Engineer: A phenylalanine in a loop near the C-terminus marks our site on HisF, a subunit of imidazole glycerol phosphate synthase from Corynebacterium glutamicum.

The target sequence is: MGVAIRVIPCLDVDNGRVVKGVNFENLRDAGDPVELAKRYDEEGADELTFLDVTASKHGRGTMLDVVRRTADQVFIPLTVGGGVRSEEDVDQLLRAGADKVSVNTSAIARPELLSELSKRFGAQCIVLSVDARRVPEGGTPQPSGFEVTTHGGSKSAELDAIEWAKRGEELGVGEILLNSMDGDGTKNGFDLELLEKVRAAVSIPVIASGGAGKAEHFPPAVAAGANAVLAATIFHFREVTIAEVKGAIKDAGFEVRK

The starting binder, a nanobody, is: QVQLAESGGGLVQPGGSLRLSCSASGGSGRLVLMGWYRQAPGKQRELVASILSLPPQKTNYADSVKGRFTISRDNVEKRVYLEMNNLKPEDTAVYYCNAWDQSSQYWGQGTQVTVSS

The predicted pose of the binder on its target:
Amino acid sequence: MGVAIRVIPCLDVDNGRVVKGVNFENLRDAGDPVELAKRYDEEGADELTFLDVTASKHGRGTMLDVVRRTADQVFIPLTVGGGVRSEEDVDQLLRAGADKVSVNTSAIARPELLSELSKRFGAQCIVLSVDARRVPEGGTPQPSGFEVTTHGGSKSAELDAIEWAKRGEELGVGEILLNSMDGDGTKNGFDLELLEKVRAAVSIPVIASGGAGKAEHFPPAVAAGANAVLAATIFHFREVTIAEVKGAIKDAGFEVRK
Amino acid sequence: QVQLAESGGGLVQPGGSLRLSCSASGGSGRLVLMGWYRQAPGKQRELVASILSLPPQKTNYADSVKGRFTISRDNVEKRVYLEMNNLKPEDTAVYYCNAWDQSSQYWGQGTQVTVSS
């Protein structure tokens, strides 16, 4: 039997508050990530992701408090990312109630961090977040044609995105969160070429992110090898619901959870 | 825009065989998923089989057809085939070709398969 495809809303959290706006009926506090997380759990989300986008270090304690309050009320797996630099950061998030932690820029700077995290906490807890784009004209060529970026997609790491994902698996991460920077915000669909190339290079689960705009965009991502699909604003603005995405994936012949 | 055309339907006795073919034309994108659905009178349309473009071209089959039906595709000619063996009266339905590109789903007009003695 195949493993069921996971549908994952992602909340950007800044100093404990939801950013990018939401359009849910009857919220008492539209900026409260805990309330929004509970709504997604009730709607049938399979997992949740919080991305801490806080610029100041005062936000660390605030994110830990948000994680604690979420874990008390919401029981689907929770991944937390953003600003994770060390074993201590991961330990704090897991102790607060996160089930997984995603790492991005710090792993690019020091890949050995991934093996240290995997060894200490287990592969199942460690997600490598990969922000990928096509190498632009004039950029440093990469064998796959895709490069890793930092700074929200604005700066090249001069690193092949597919080789980096493969390296992450070798270093013991349990899952890849694959963000298409070319697709992000376009609502033109997931980047299937990127997804297929990463799927071919790794055996661990791959979460597709970036480019979704409607329910019909999701089955092709699964067909291209995604084990999970992640989106943010289209869920928050109610342009598509979790149920509609699961329905589209199921109707295309893939397994989903209830 | 992608257009799908089915052929190969017909009347066959129980235990017989048929081969359905579907050709895709139009559009500029790759078809990442192709397959066959069927709809019997008074029933909802159901997936019969699907096949991915990406090697090794993993297949999926409805439980009711496993071991009897085989799906295959030709990416160069943009065709998908359904080889149907040991046909049963319960397989009687209109069979529809289905395909997906990056952003859209496409359907053929359907071809009738009737299994009757």

How do they meet?

Analyst: That phenylalanine, target F254, lies in a nonpolar surface with P219, P220 and A223, and the site also includes the acidic E196 and E216. All three binder CDR loops make contact, as does the framework. Numbering runs sequentially along each chain, without an antibody scheme. The structures and binding effects are all computed, and experiments would have to confirm them.

Engineer: Binder R30, in CDR1, forms a salt bridge with target E196. Does R to E at position 30 weaken or strengthen the association?

Analyst: It weakens it greatly in the prediction. No reliable pose emerges, probably because an attraction to E196 becomes a repulsion.

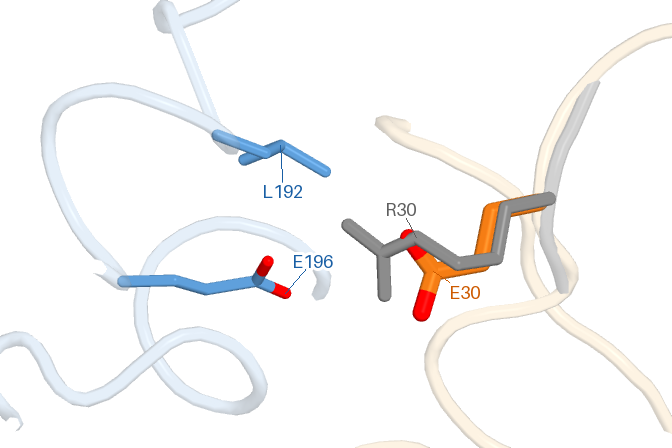
R to E at position 30, overlaid on the earlier pose, with the old side chain gray, the new one orange, and target L192 and E196 blue. These views use one predicted model apiece and draw its polar contacts as dashes; a bond that most other predictions lack is treated as absent in the text.

Engineer: Binder Q102, in CDR3, hydrogen-bonds to the backbone of target F190 and rests against L192. Is binding preserved with Q to T at position 102?

Analyst: No, predicted binding is sharply reduced, and the binder cannot be placed with confidence. Threonine may be too short to reach that backbone.

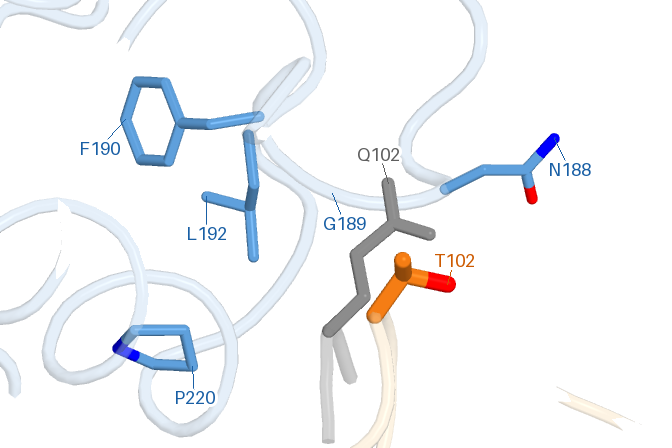
Q to T at position 102, near target G189, F190 and L192.

Engineer: Say we engineer R to M at position 30, replacing the partner of target E196 with a neutral chain. Gain, loss, or no real change?

Analyst: A predicted loss. The pose shifts and methionine lies against target E193. Binder V32 and L52 reach E196, L52 trades A223 for A224, and binder W100 leaves E216 and P219. The salt bridge seems to help hold the binder in register.

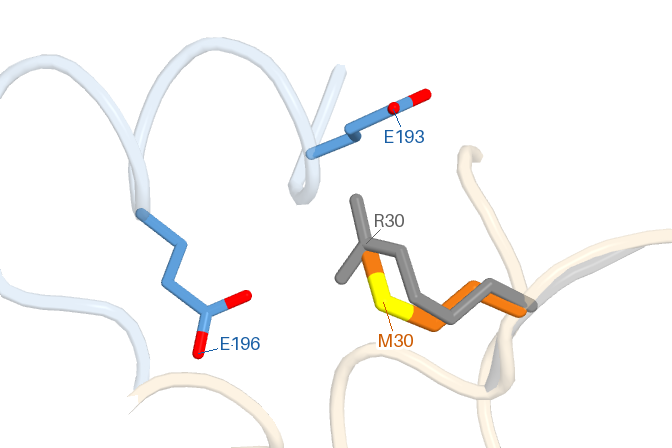
R to M at position 30, with the old binder overlaid on the new pose, near target E193 and E196.

Engineer: Binder Q105, in CDR3, has no steady contact with the target. Does Q to K at position 105 weaken or strengthen binding?

Analyst: It strengthens predicted binding, and this variant becomes the running best. Lysine only grazes target E216, while binder L52 gains contact with F254. Opposite charges attract even without close packing, which may explain the benefit.

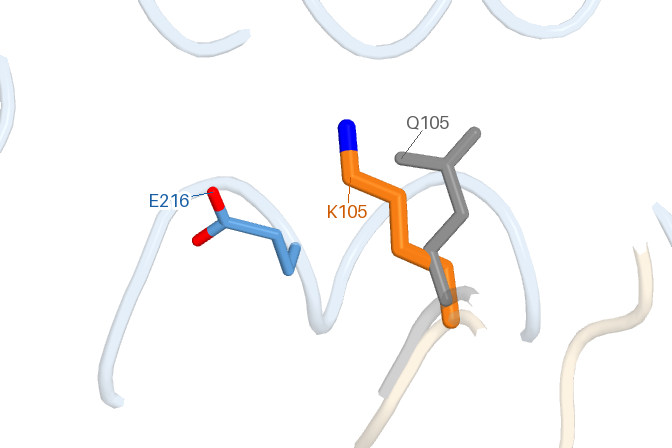
Q to K at position 105, beside target E216.

Engineer: With K105 carried forward, is binding preserved with Q to R at position 102, where glutamine meets target F190 and L192?

Analyst: Yes, essentially preserved in the model, so the running best keeps Q102. Arginine retains those contacts and adds a hydrogen bond to the backbone of target G189, while binder W100 picks up A252. A long hydrogen-bond donor appears to suit this loop, with no evident reward for charge.

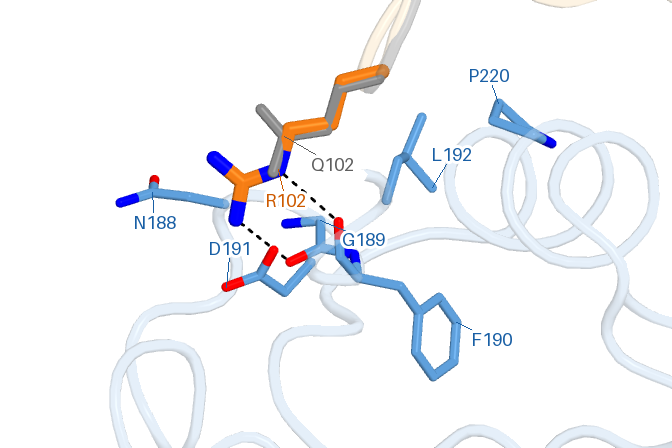
Q to R at position 102, with target G189, F190 and L192.

Engineer: Binder W100, in CDR3, lies against target E216, P219 and P220. Say we make W to Y at position 100. Gain, loss, or no real change?

Analyst: A predicted gain, and Y100 joins K105 in the running best. Tyrosine stays on the prolines, which are good partners for aromatic rings, and exchanges E216 for A252. Binder Q102 gains a hydrogen bond to the backbone of target G189, and the backbone of binder S103 bonds to H217. The smaller ring may let CDR3 settle closer.

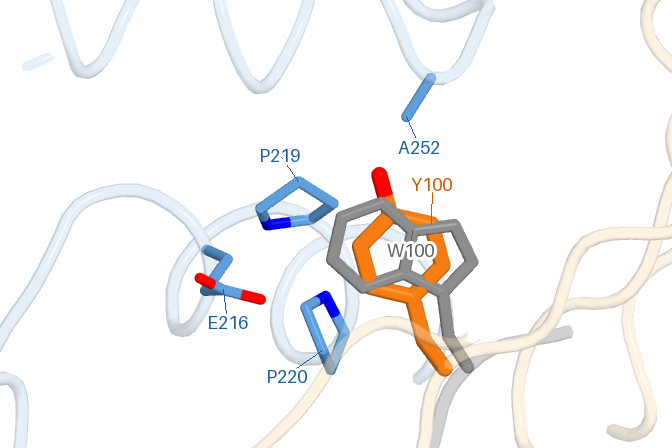
W to Y at position 100, among target E216, P219, P220 and A252.

Engineer: Binder S104, also in CDR3, just brushes target E216. Does S to T at position 104 weaken or strengthen the association?

Analyst: It does neither, by the prediction, and serine stays. Threonine touches E216 just as lightly, so its extra methyl group seems to fit without contributing.

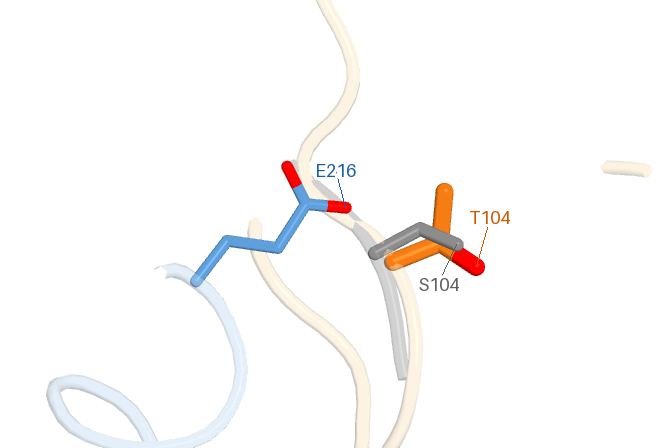
S to T at position 104, beside target E216.

Engineer: Is binding preserved with S to L at position 104, at that same glancing contact with target E216?

Analyst: No, computed binding falls steeply, leaving no trustworthy pose. Leucine may be too bulky or too greasy for this charged edge. A residue that makes little contact can still have little freedom to change.

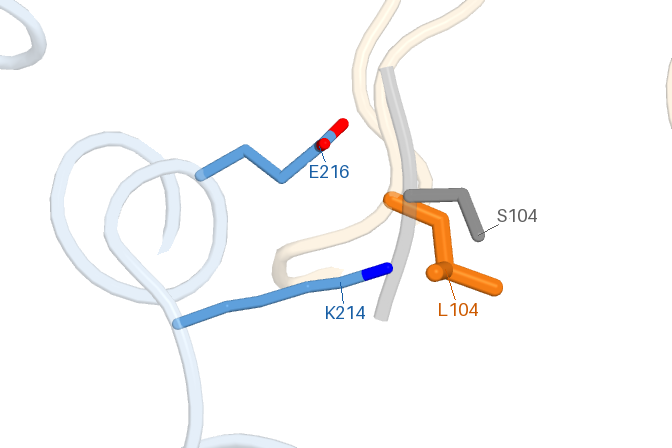
S to L at position 104, overlaid on the earlier pose, near target K214 and E216.

Engineer: Binder L33, in CDR1, sits against target F254. Suppose we introduce L to W at position 33. Gain, loss, or no real change?

Analyst: A loss, as modelled. Tryptophan keeps F254, reaches target A223 and A252, and hydrogen-bonds to the A252 backbone, while binder Y100 gains E216. These added contacts do not explain the result.

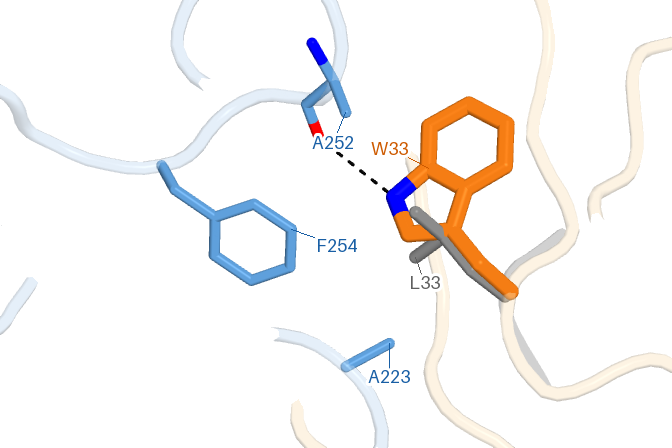
L to W at position 33, with target A223, A252 and F254.

Engineer: In the running best, binder K105 now leans on target E216 and hydrogen-bonds to it through its own backbone. Does K to E at position 105 weaken or strengthen binding?

Analyst: It is predicted to weaken it severely. Glutamate hardly meets E216, and binder L52 loses F254, though binder L33 gains A223. With lysine ahead of glutamine earlier and far ahead of glutamate here, charge is the likely explanation.

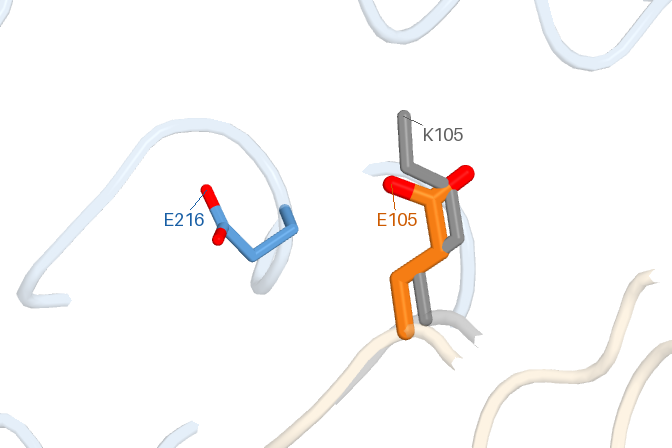
K to E at position 105, beside target E216.

Engineer: Is binding preserved with R to K at position 30, where arginine pairs with target E196?

Analyst: No, it is much reduced in the prediction. Lysine finds no lasting contact, binder L52 loses F254, and binder Q102 loses its bond to G189. Positive charge alone seems insufficient, and the bridge may need arginine's reach and its broad guanidinium group.

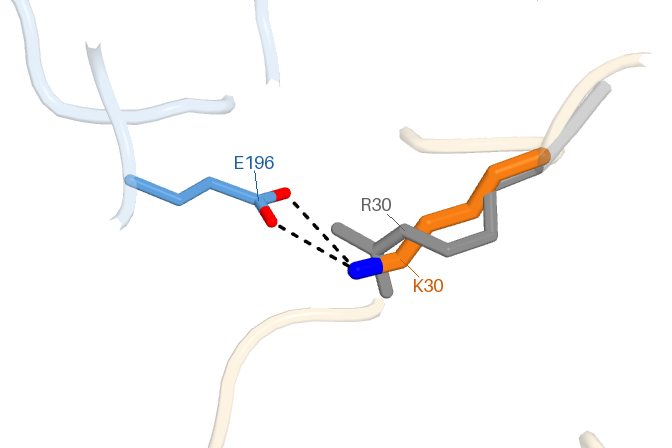
R to K at position 30, near target E196.

Engineer: Binder L52, in CDR2, contacts target A223 and F254. Say we engineer L to G at position 52. Gain, loss, or no real change?

Analyst: No real change in predicted binding, and leucine is retained. Glycine has no steady contact, binder N60 loses its hydrogen bond to the G253 backbone, and binder V32 trades P220 for A224. Binder L33 gains P219 and A223, so CDR1 may be compensating.

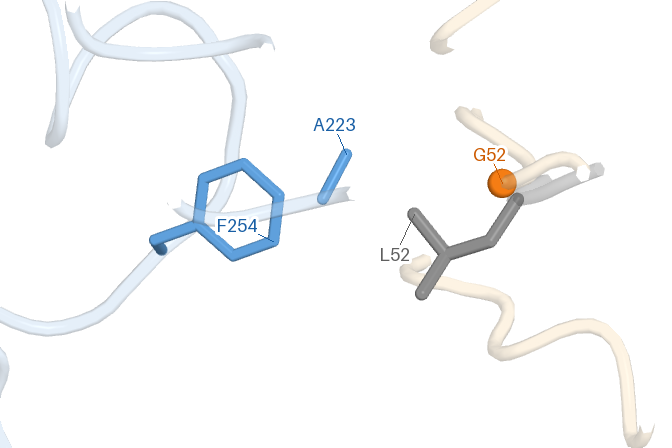
L to G at position 52, with target A223 and F254.

Engineer: Binder L54, in CDR2, rests on target E196. Does L to Y at position 54 weaken or strengthen the association?

Analyst: It weakens the modelled association considerably. Tyrosine lies against target A224 instead, perhaps because its ring cannot fit where leucine does.

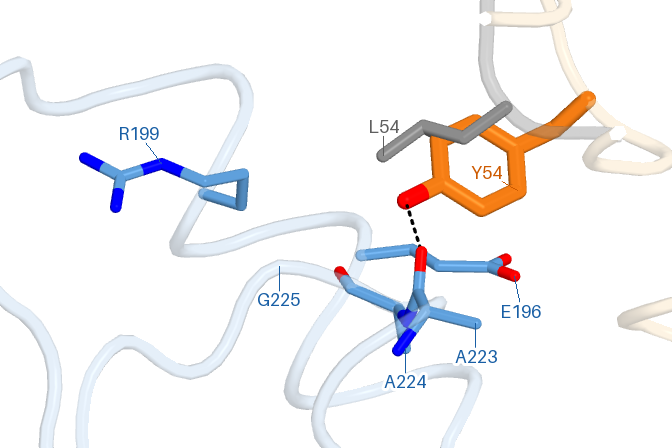
L to Y at position 54, near target E196, R199 and A224.

Engineer: Is binding preserved with R to Q at position 30, swapping the arginine that bridges to target E196 for an amide?

Analyst: No, a large drop is predicted. Glutamine only skims E196. It can donate hydrogen bonds, but is shorter than arginine and uncharged, which probably makes it a poor partner here.

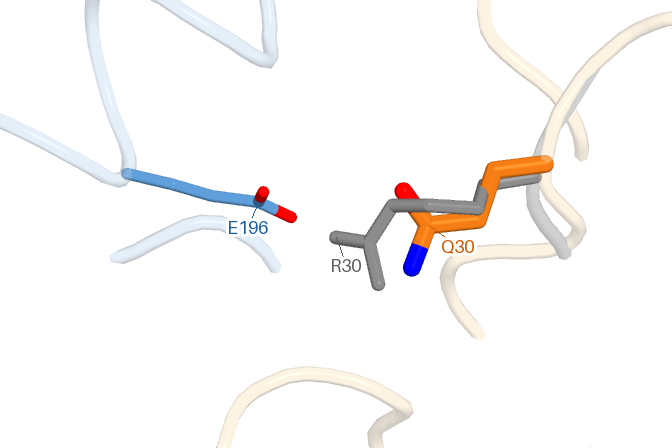
R to Q at position 30, near target E196.

Engineer: The backbone of binder S103, in CDR3, hydrogen-bonds to target H217. Say we make S to P at position 103. Gain, loss, or no real change?

Analyst: A large predicted loss, with no dependable pose. Proline lacks a backbone NH and restricts the chain's shape, so it could break that bond or distort the loop.

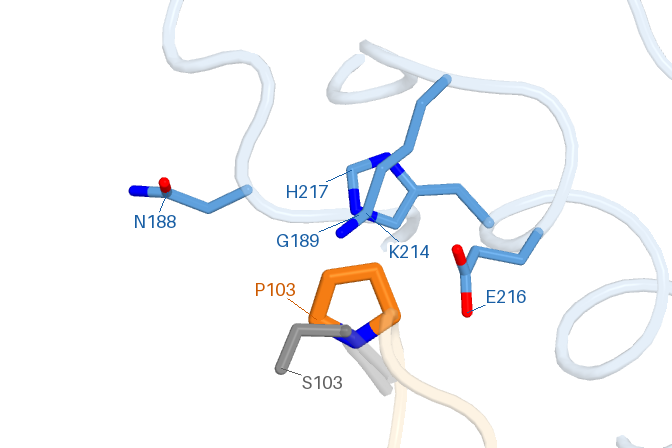
S to P at position 103, overlaid on the earlier pose, near target G189, E216 and H217.

Engineer: Is binding preserved with L to F at position 52, where leucine touches target A223 and F254?

Analyst: No, it is expected to be far weaker. Phenylalanine touches the same residues and binder L33 gains A223, so the contacts offer no explanation. Since glycine is tolerated, extra bulk may be the problem.

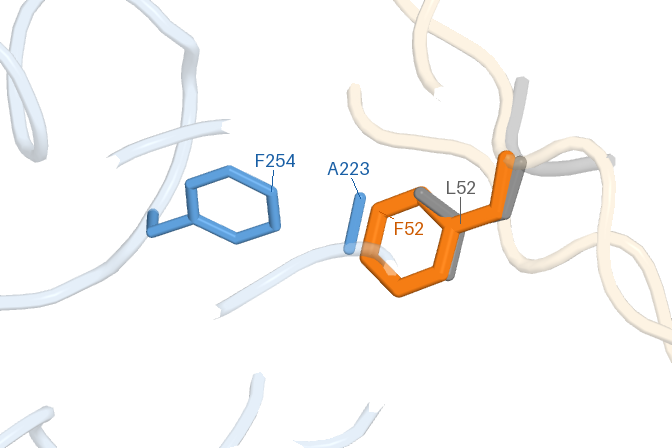
L to F at position 52, with target A223 and F254.

Engineer: Does L to D at position 54, replacing the leucine against target E196, weaken or strengthen binding?

Analyst: It weakens predicted binding greatly. Aspartate puts a negative charge close to E196, probably turning a packing contact into a repulsion.

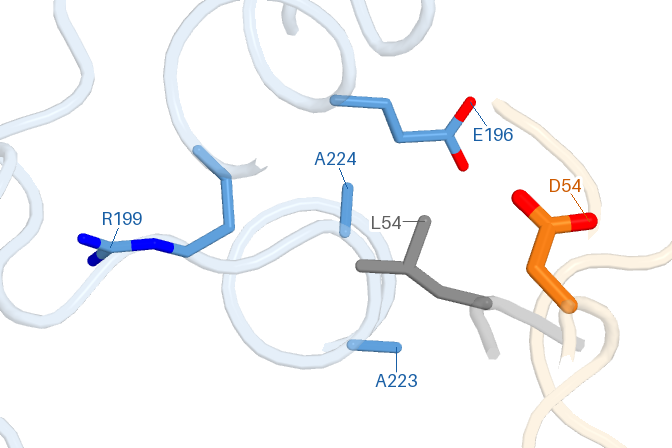
L to D at position 54, near target E196, R199 and A224.

Engineer: Which design is best overall?

Analyst: The one combining Q to K at position 105 with W to Y at position 100. It is predicted to bind far better than the start, with a confidently modelled interface.

Its sequence is: QVQLAESGGGLVQPGGSLRLSCSASGGSGRLVLMGWYRQAPGKQRELVASILSLPPQKTNYADSVKGRFTISRDNVEKRVYLEMNNLKPEDTAVYYCNAYDQSSKYWGQGTQVTVSS

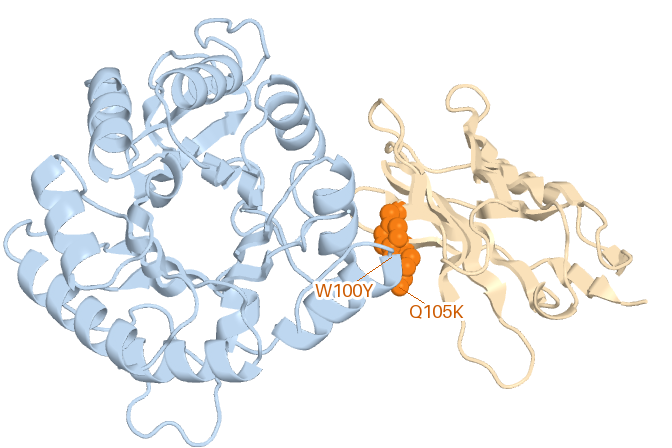
The final complex, with the target pale blue, the binder pale orange, and the changed side chains Y100 and K105 as orange spheres.

Engineer: What does this target want from a binder?

Analyst: The predictions favor positive residues facing its glutamates: arginine specifically at binder position 30 for E196, and lysine at 105 for E216. In CDR3 they prefer tyrosine to tryptophan at 100, over target P219 and P220, along with a long donor such as glutamine or arginine at 102 for the G189 and F190 backbone. Serine suits 103, whose backbone bonds to H217, and 104 is best kept small.

Binder V32, L33 and L52 cover the nonpolar surface from L192 to F254, though the side chain at 52 appears dispensable, and L54 fits against E196. Framework Y37 and N60 bond to the backbones of target D251 and G253, but no variant changes them or V32.

The predictions argue against acidic residues at 30, 54 and 105, larger aromatics in place of the leucines at 33, 52 and 54, threonine at 102, proline at 103 and leucine at 104.